Molecular recognition of a VRR-NUC domain by a nanobody

A binder at this site must cover a nonpolar surface that is bordered by charges of both signs. The target, a VRR-NUC domain-containing protein, presents leucines and alanines on helices and a short strand, with basic side chains on one helix and acidic ones toward the end of the chain. Burying the nonpolar groups releases water favorably, but burying a charge without a partner is costly.

The target sequence, which may be one domain of the protein: MILIGLSDGPYPFGAIELKRQGKSQSSPVSKEQKDFLKRVRGRGGFAAVAYGNEQFKLAWLDMLGIEHE

The starting design, a 126-residue nanobody: QVQLVESGGGPVEAGGSLRLSCAASGRTDSIYKVAWFRQAPGKEREFLSVLNWDFGITSIADSVKGRFTMSRDPAKITVYLQMNGLKPEDTAVYYCAAIGELVPVPSRRPEYYDDWGQGTQVTVSS

Here is the predicted structure of the unmutated complex.
Amino acid sequence: MILIGLSDGPYPFGAIELKRQGKSQSSPVSKEQKDFLKRVRGRGGFAAVAYGNEQFKLAWLDMLGIEHE
Amino acid sequence: QVQLVESGGGPVEAGGSLRLSCAASGRTDSIYKVAWFRQAPGKEREFLSVLNWDFGITSIADSVKGRFTMSRDPAKITVYLQMNGLKPEDTAVYYCAAIGELVPVPSRRPEYYDDWGQGTQVTVSS
Repeated sequence: MILIGLSDGPYPFGAIELKRQGKSQSSPVSKEQKDFLKRVRGRGGFAAVAYGNEQFKLAWLDMLGIEHE
Repeated sequence: QVQLVESGGGPVEAGGSLRLSCAASGRTDSIYKVAWFRQAPGKEREFLSVLNWDFGITSIADSVKGRFTMSRDPAKITVYLQMNGLKPEDTAVYYCAAIGELVPVPSRRPEYYDDWGQGTQVTVSS
């Protein structure tokens, strides 16, 4: 879990759960991880689950409010 | 699973306006993004606009920029597409779609959307 404080953009903070690419993409996010991410969203923060480096880059852009394909 | 229902389509004269609605239900606490697509007869689904569920930040296709605006009502589990200056080439079935489970994906690509509405027909006459 990566926790980020932010001073600019649409979110004041964020949390990104990073999962390994090359395993089943249906690898479960634990109930505890889901509950934590829901709490982050409830406080106005960014929350995402990223499977591998490409999804992590997309999460980072979404957290900063930057358009992507 | 998120259920999506579009409404507000119908016939409209060129130069007119329509506001489409997409009502979401089910597991809406897992929605990451919602988007509008359209499909004209014999064509592929075309991306129009995408909204981040939490903050309403939108991206819009160049082909409709300045004419179409996407928004979300924070009091309702509903997103909208305001369509102004309608042209006959805007005639299509309009779909809303959602990305769930907080997974970031290429959000302009229809194959990455988990849940789809049944669509609403927009017909623009000259």

Residues are numbered sequentially along each chain, without an antibody numbering scheme. All structures are computed, and each change in binding is a model's judgment of the predicted interface, not a measurement. Every mutation is made in the nanobody and compared with the parent sequence, the best design up to that point.

1. P104V replaces a CDR3 proline that rests against Q55, L58 and A59 on a target helix. Computed binding goes down. Valine keeps the contacts with L58 and A59 and gains a backbone hydrogen bond to the target's V49, but loses Q55. Proline's ring restricts the backbone, and that shape and rigidity may be worth more here than the extra bond.

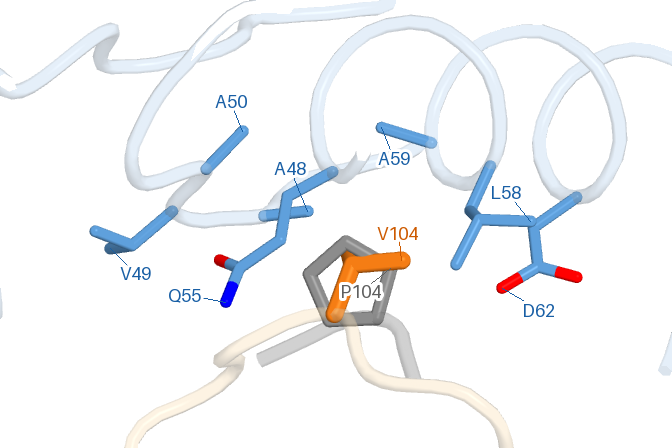
P104V near the target's V49, Q55, L58 and A59, with the old side chain gray, the new one orange and target residues blue. Throughout, dashed lines are the polar contacts of just the one model drawn; the text goes by what most predictions agree on, which may be fewer bonds.

2. G100P puts a ring in place of a CDR3 glycine that has no steady contact with the target. The mutation is predicted to be tolerated, with binding about unchanged. Proline makes no lasting contact either, and the loop apparently accepts the restriction without profiting from it. The parent sequence keeps glycine.

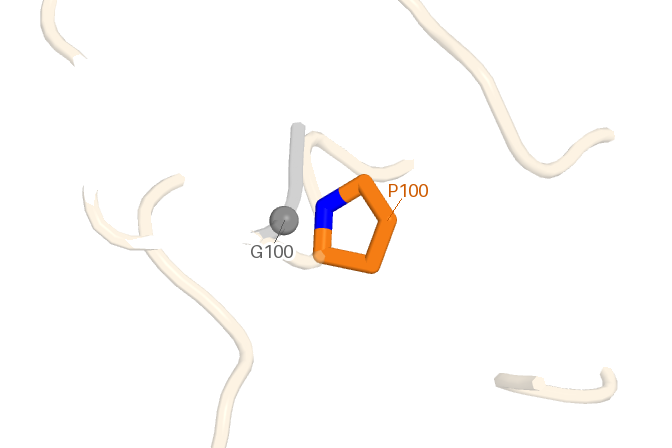
G100P, with no target residue near enough to be drawn.

3. I57G removes a CDR2 side chain that lies against P10 in a target loop. Computed binding goes up, and this mutant becomes the parent sequence. Glycine has no steady contact with the target, so the contacts do not explain the gain. Less bulk or a freer backbone may let CDR2 settle more comfortably.

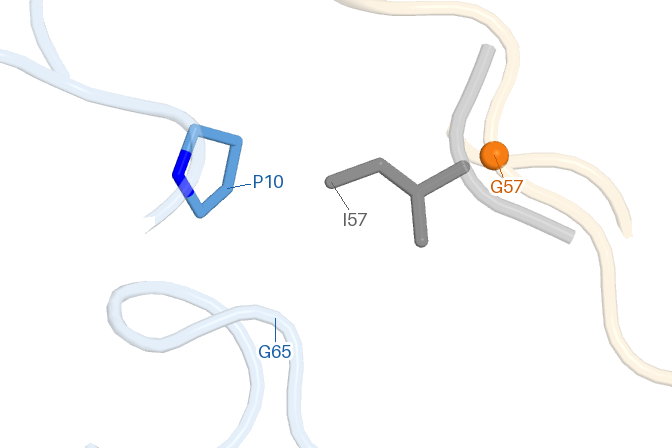
I57G with the target's P10 and G65.

4. Y32S shrinks a CDR1 tyrosine that touches the target's F46 and D62 and forms a hydrogen bond to D62. The mutation is predicted to be severely damaging. The model cannot place this mutant with confidence, so its contacts are unknown. Serine retains a hydroxyl but little else, which suggests that the position needs some nonpolar bulk.

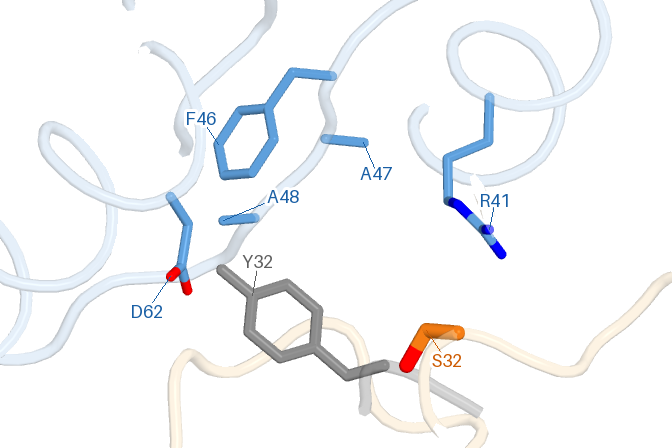
Y32S with the target's R41, F46, A47, A48 and D62.

5. D54W exchanges a CDR2 aspartate for tryptophan. The aspartate forms a salt bridge with the target's R41 and both touches and hydrogen-bonds to its Y11. Computed binding goes down sharply, and no reliable pose emerges. A small carboxylate can satisfy an arginine and a tyrosine at once, whereas the indole is uncharged and much larger. Lost pairing and crowding could both contribute.

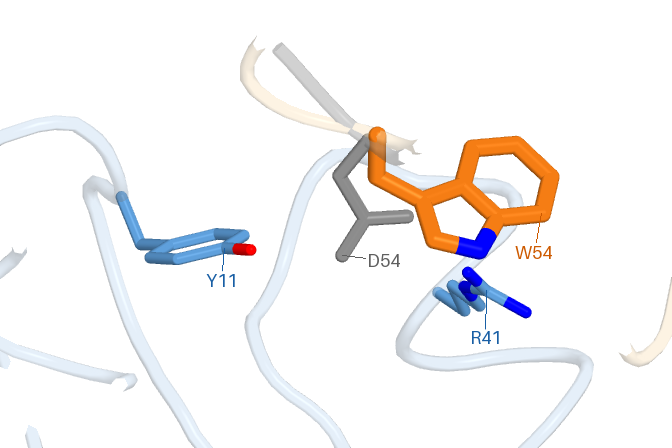
D54W near the target's Y11 and R41, with the mutant laid onto the earlier design's pose.

6. L102R introduces a charge in CDR3, where leucine nestles against the target's L37, R41, A47 and A48 and makes a backbone hydrogen bond with V49. The prediction is of heavy damage to binding. Arginine preserves the backbone bond and touches R41 and A47, but gives up L37 and A48. It also brings its positive charge close to that of R41, so repulsion probably compounds the loss of nonpolar contact.

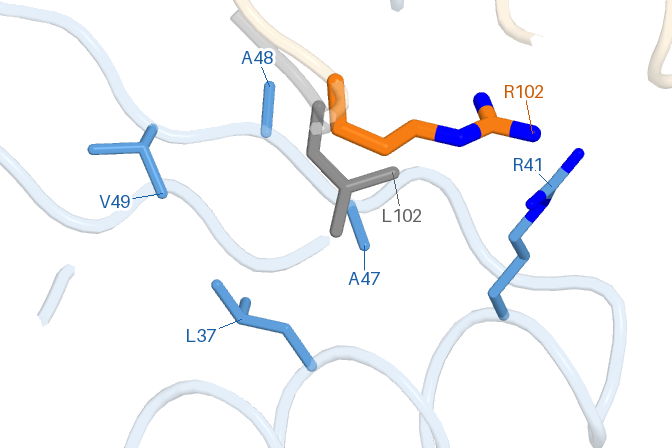
L102R with the target's L37, R41, A47, A48 and V49.

7. P104T places a small polar residue where the binder's proline meets the target's Q55, L58 and A59. Computed binding goes down by a large margin. Threonine still touches L58 and A59, pairs its backbone with the target's V49, and forms further hydrogen bonds to the backbone of V49 and Q55. Elsewhere, the bonds from the binder's N52 to the target's Y11 and from its S107 to the target's E69 disappear. The local gains seem to come at the expense of the wider fit.

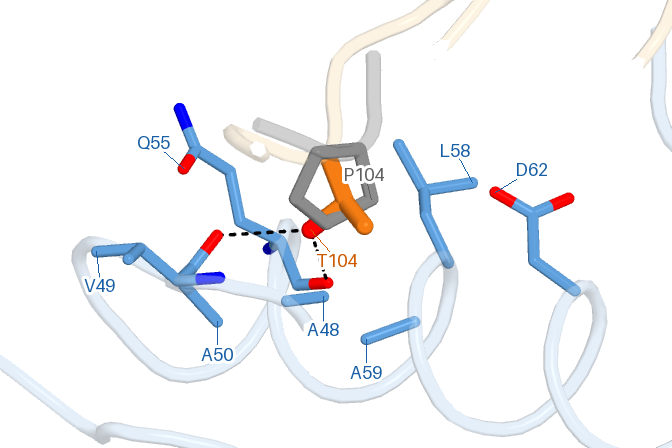
P104T with the target's V49, Q55, L58 and A59.

8. L102I substitutes an isomer for the leucine that contacts the target's L37, R41, A47 and A48. The mutation is predicted to be damaging. Isoleucine keeps the backbone bond to V49 and touches L37 and V49, but no longer reaches R41 or either alanine. Since the two residues have the same size and similar hydrophobicity, the likely cause is shape: isoleucine branches one carbon nearer the backbone.

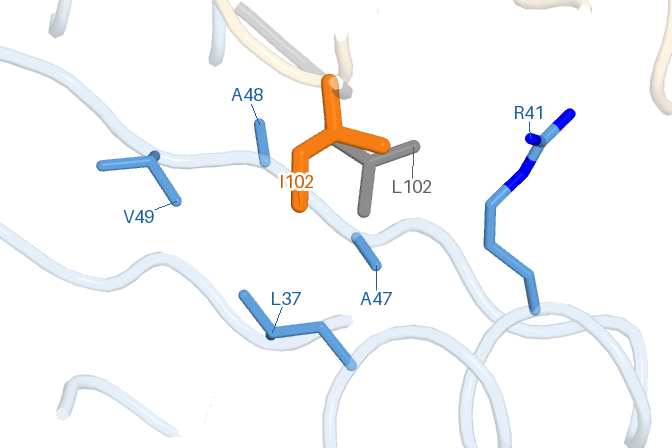
L102I with the target's L37, R41, A47, A48 and V49.

9. R109K swaps one basic residue for another at a CDR3 position with no persistent target contact. Computed binding stays about level. Lysine also remains unengaged and conserves the charge, so the interface presumably registers little difference. Arginine stays in the parent sequence.

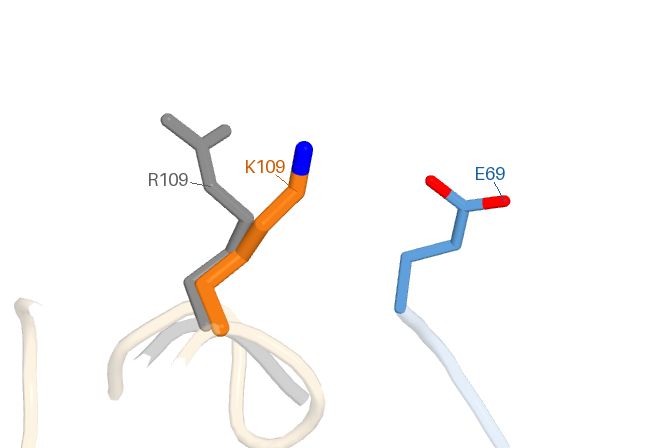
R109K with the target's E69.

10. P104L offers a longer nonpolar side chain in place of the proline lying on the target's Q55, L58 and A59. It is predicted to be highly damaging, and the model finds no convincing arrangement of the complex. Hydrophobicity alone is evidently insufficient. Leucine may need more room than the site allows, and it also releases proline's hold on the backbone.

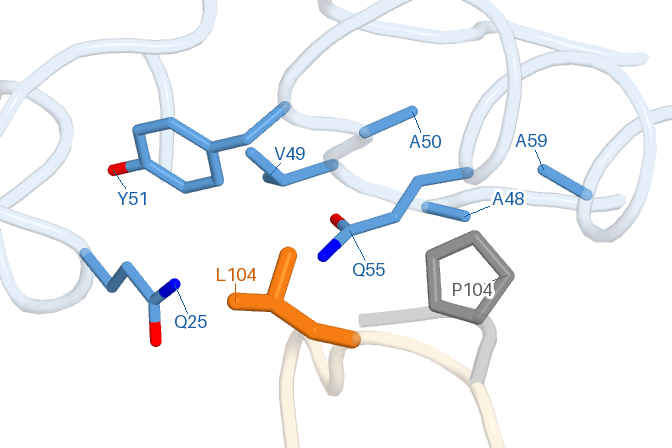
P104L with the target's V49, Y51, Q55 and A59.

11. P106K replaces another CDR3 proline, one that touches the target's L58. This mutation is predicted to be advantageous and joins I57G in the parent sequence. Lysine leaves L58 and lies against the target's E69. A flexible, positive side chain plausibly suits this acidic end of the target, although the modelled contact is not a salt bridge.

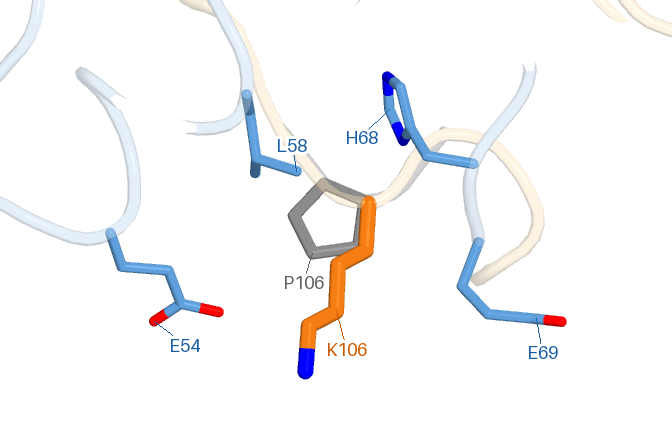
P106K with the target's E54, L58, H68 and E69.

12. P104V is tested again in the updated parent sequence, where proline contacts the target's A48 as well as Q55, L58 and A59. This time computed binding goes down steeply. Valine again trades Q55 for a backbone bond to V49 and keeps the other three contacts. The binder's D29 loses its hydrogen bond to the target's R41, while its L102 shifts from the target's A47 to L37. Removing this proline appears to disturb the fit well beyond its own position.

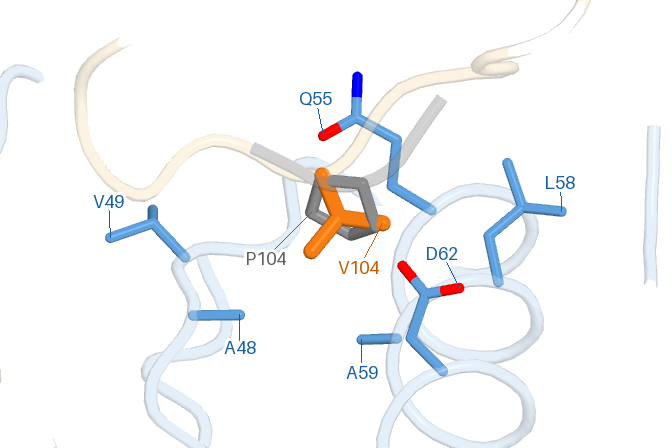
P104V with the target's A48, V49, Q55, L58 and A59.

13. K106R keeps the positive charge of the lysine that lies against the target's E69 but carries it on a broader guanidinium group. Computed binding goes down. Arginine leaves E69 to form a salt bridge with the target's E54, and the binder's L102 loses touch with the target's A47. Charge alone therefore seems not to account for lysine's advantage, and the new ion pair may draw the loop out of its better position.

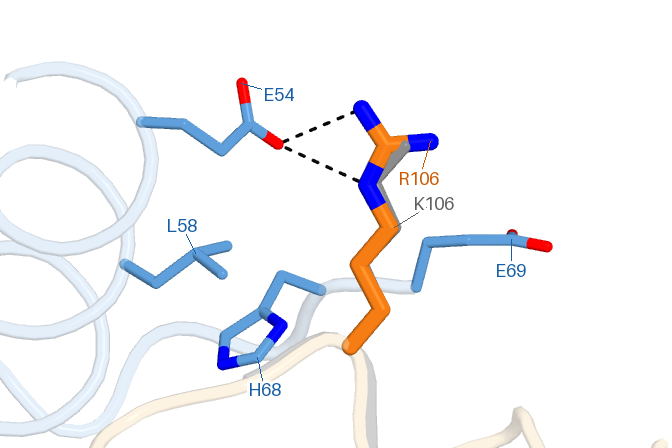
K106R with the target's E54, L58, H68 and E69.

14. R108W replaces a CDR3 arginine that forms a salt bridge with the target's E67 and rests on E69. The mutation is predicted to be strongly damaging. Tryptophan still touches E69 but cannot pair with E67. The binder's K106 loses its contact with E69, S107 loses its backbone bond to the same residue, and L102 moves from the target's A47 to L37. A bulky neutral ring probably unsettles the whole segment that holds the acidic tail.

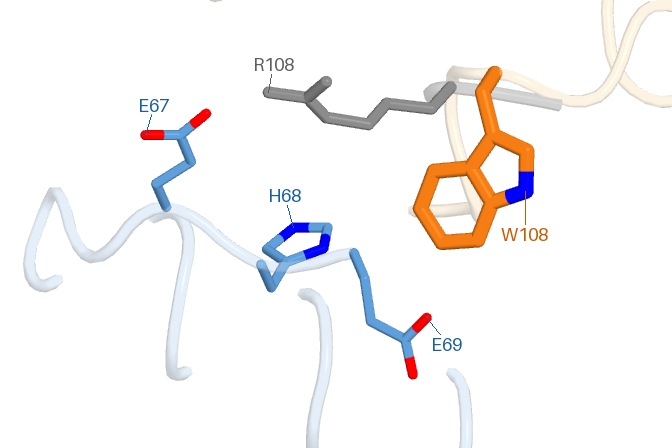
R108W with the target's E67, H68 and E69.

15. L102R is repeated in the present parent sequence, where leucine touches the target's R41 and A47 and bonds to the backbone of V49. Computed binding goes down, though less drastically than in mutant 6. Arginine keeps the backbone bond, loses A47 and again sits against the like-charged R41. The binder's P104 picks up a contact with the target's A50, which apparently does not offset the charge mismatch.

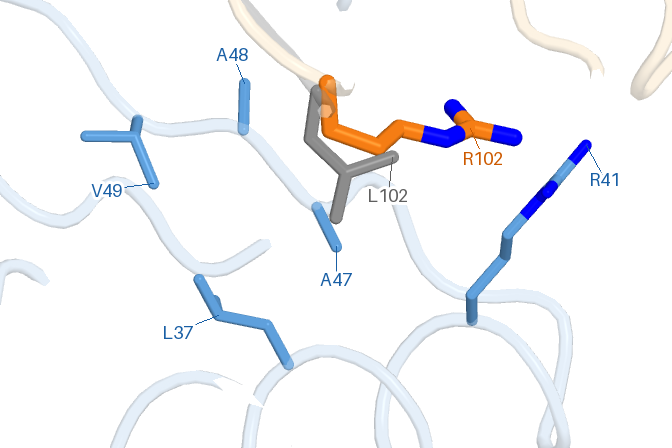
L102R with the target's L37, R41, A47, A48 and V49.

16. Y32I puts a branched aliphatic residue in place of the CDR1 tyrosine that contacts the target's F46 and hydrogen-bonds to D62. Computed binding goes up, and the mutation is carried into the parent sequence. Isoleucine gives up both partners and lies against the target's R41. The binder's L102 leaves R41 and gains the target's L37 and A48, while its D29 loses a hydrogen bond to R41. Taken with Y32S, this suggests that nonpolar bulk matters more than the hydroxyl, and that isoleucine may help L102 seat more fully.

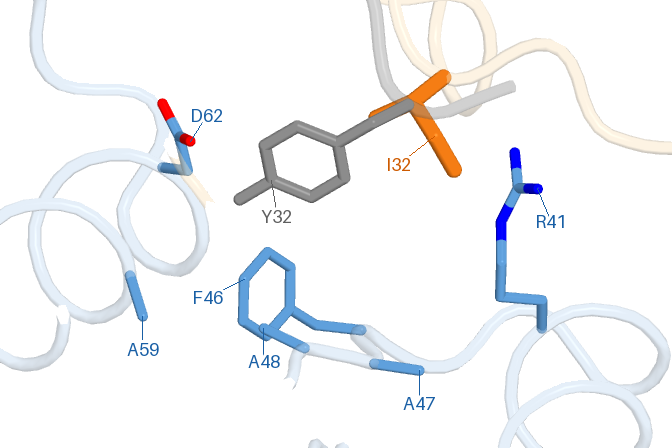
Y32I with the target's R41, F46, A47, A48 and D62.

17. L102Y enlarges the leucine that now contacts the target's L37, A47 and A48 and shares a backbone bond with V49. Severe damage is predicted, with no trustworthy pose from which to read contacts. A rigid ring with a polar tip is probably a poor match for this compact nonpolar recess.

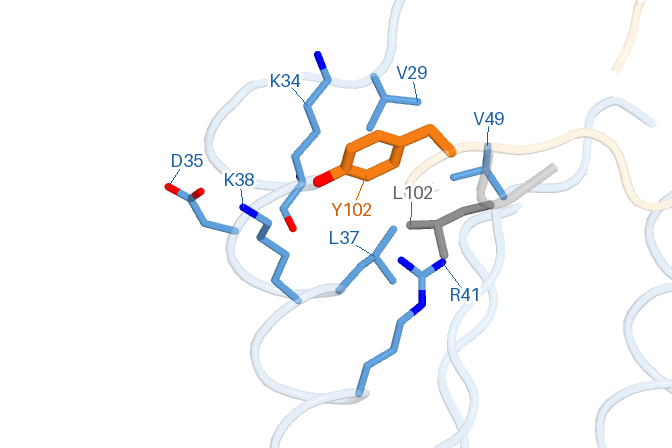
L102Y with the target's K34, L37, K38, R41 and V49.

18. P104Y sets an aromatic ring where proline meets the target's Q55, L58 and A59. Computed binding goes far down, and the position of the nanobody becomes uncertain. Tyrosine is likely too large for the site. Since the smaller valine and threonine also fall short, proline's particular shape and backbone constraint probably matter along with its size.

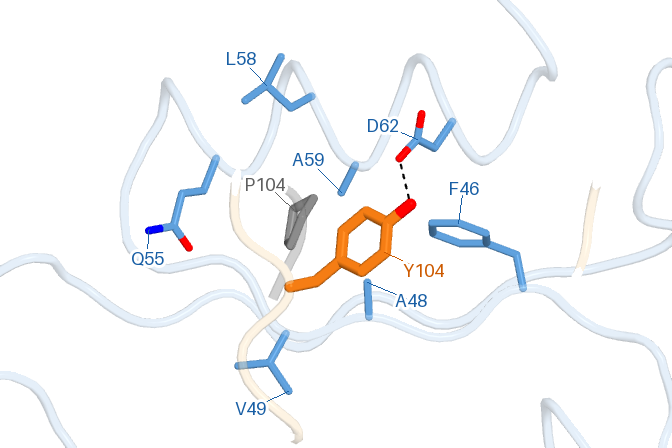
P104Y with the target's F46, A48, Q55, L58 and A59.

The best design overall is mutant 16, which combines I57G, P106K and Y32I. Its computed binding is far above that of the starting design, and its interface is predicted with confidence.

Its sequence: QVQLVESGGGPVEAGGSLRLSCAASGRTDSIIKVAWFRQAPGKEREFLSVLNWDFGGTSIADSVKGRFTMSRDPAKITVYLQMNGLKPEDTAVYYCAAIGELVPVKSRRPEYYDDWGQGTQVTVSS

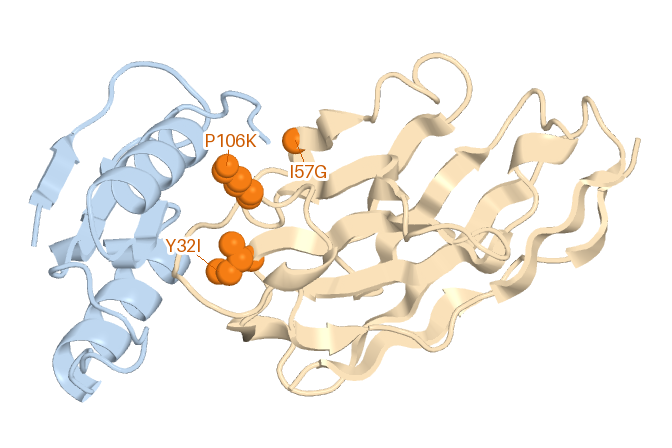
The whole final complex, with the target pale blue, the binder pale orange and the side chains that differ from the start as orange spheres.

For this target, the predictions favor a closely fitted nonpolar center supplied by CDR3. Leucine at binder position 102 covers the target's L37, A47 and A48 while its backbone pairs with V49, and proline at 104 fits against Q55, L58 and A59. Every replacement tried at either position lowers computed binding. In CDR1, isoleucine at 32 lies along the target's R41 and is preferred to tyrosine, while serine fares poorly.

Around this center, the predictions favor complementary charge in the right geometry. The binder's D54 pairs with the target's R41 and Y11, and its K33, untested by mutation, pairs with the target's D62. Lysine at 106 and arginine at 108 flank the backbone bond from S107 to the target's E69, and both touch that glutamate. Glycine is preferred to isoleucine at 57, while positions 100 and 109 are indifferent to the single change tried at each.

The predictions disfavor a positive charge at 102 beside the target's R41, large aromatic rings at 54, 102, 104 and 108, and the loss of nonpolar bulk at 32. They also argue against accepting a new hydrogen bond or salt bridge, as at 104 and 106, when the surrounding contacts are lost in exchange.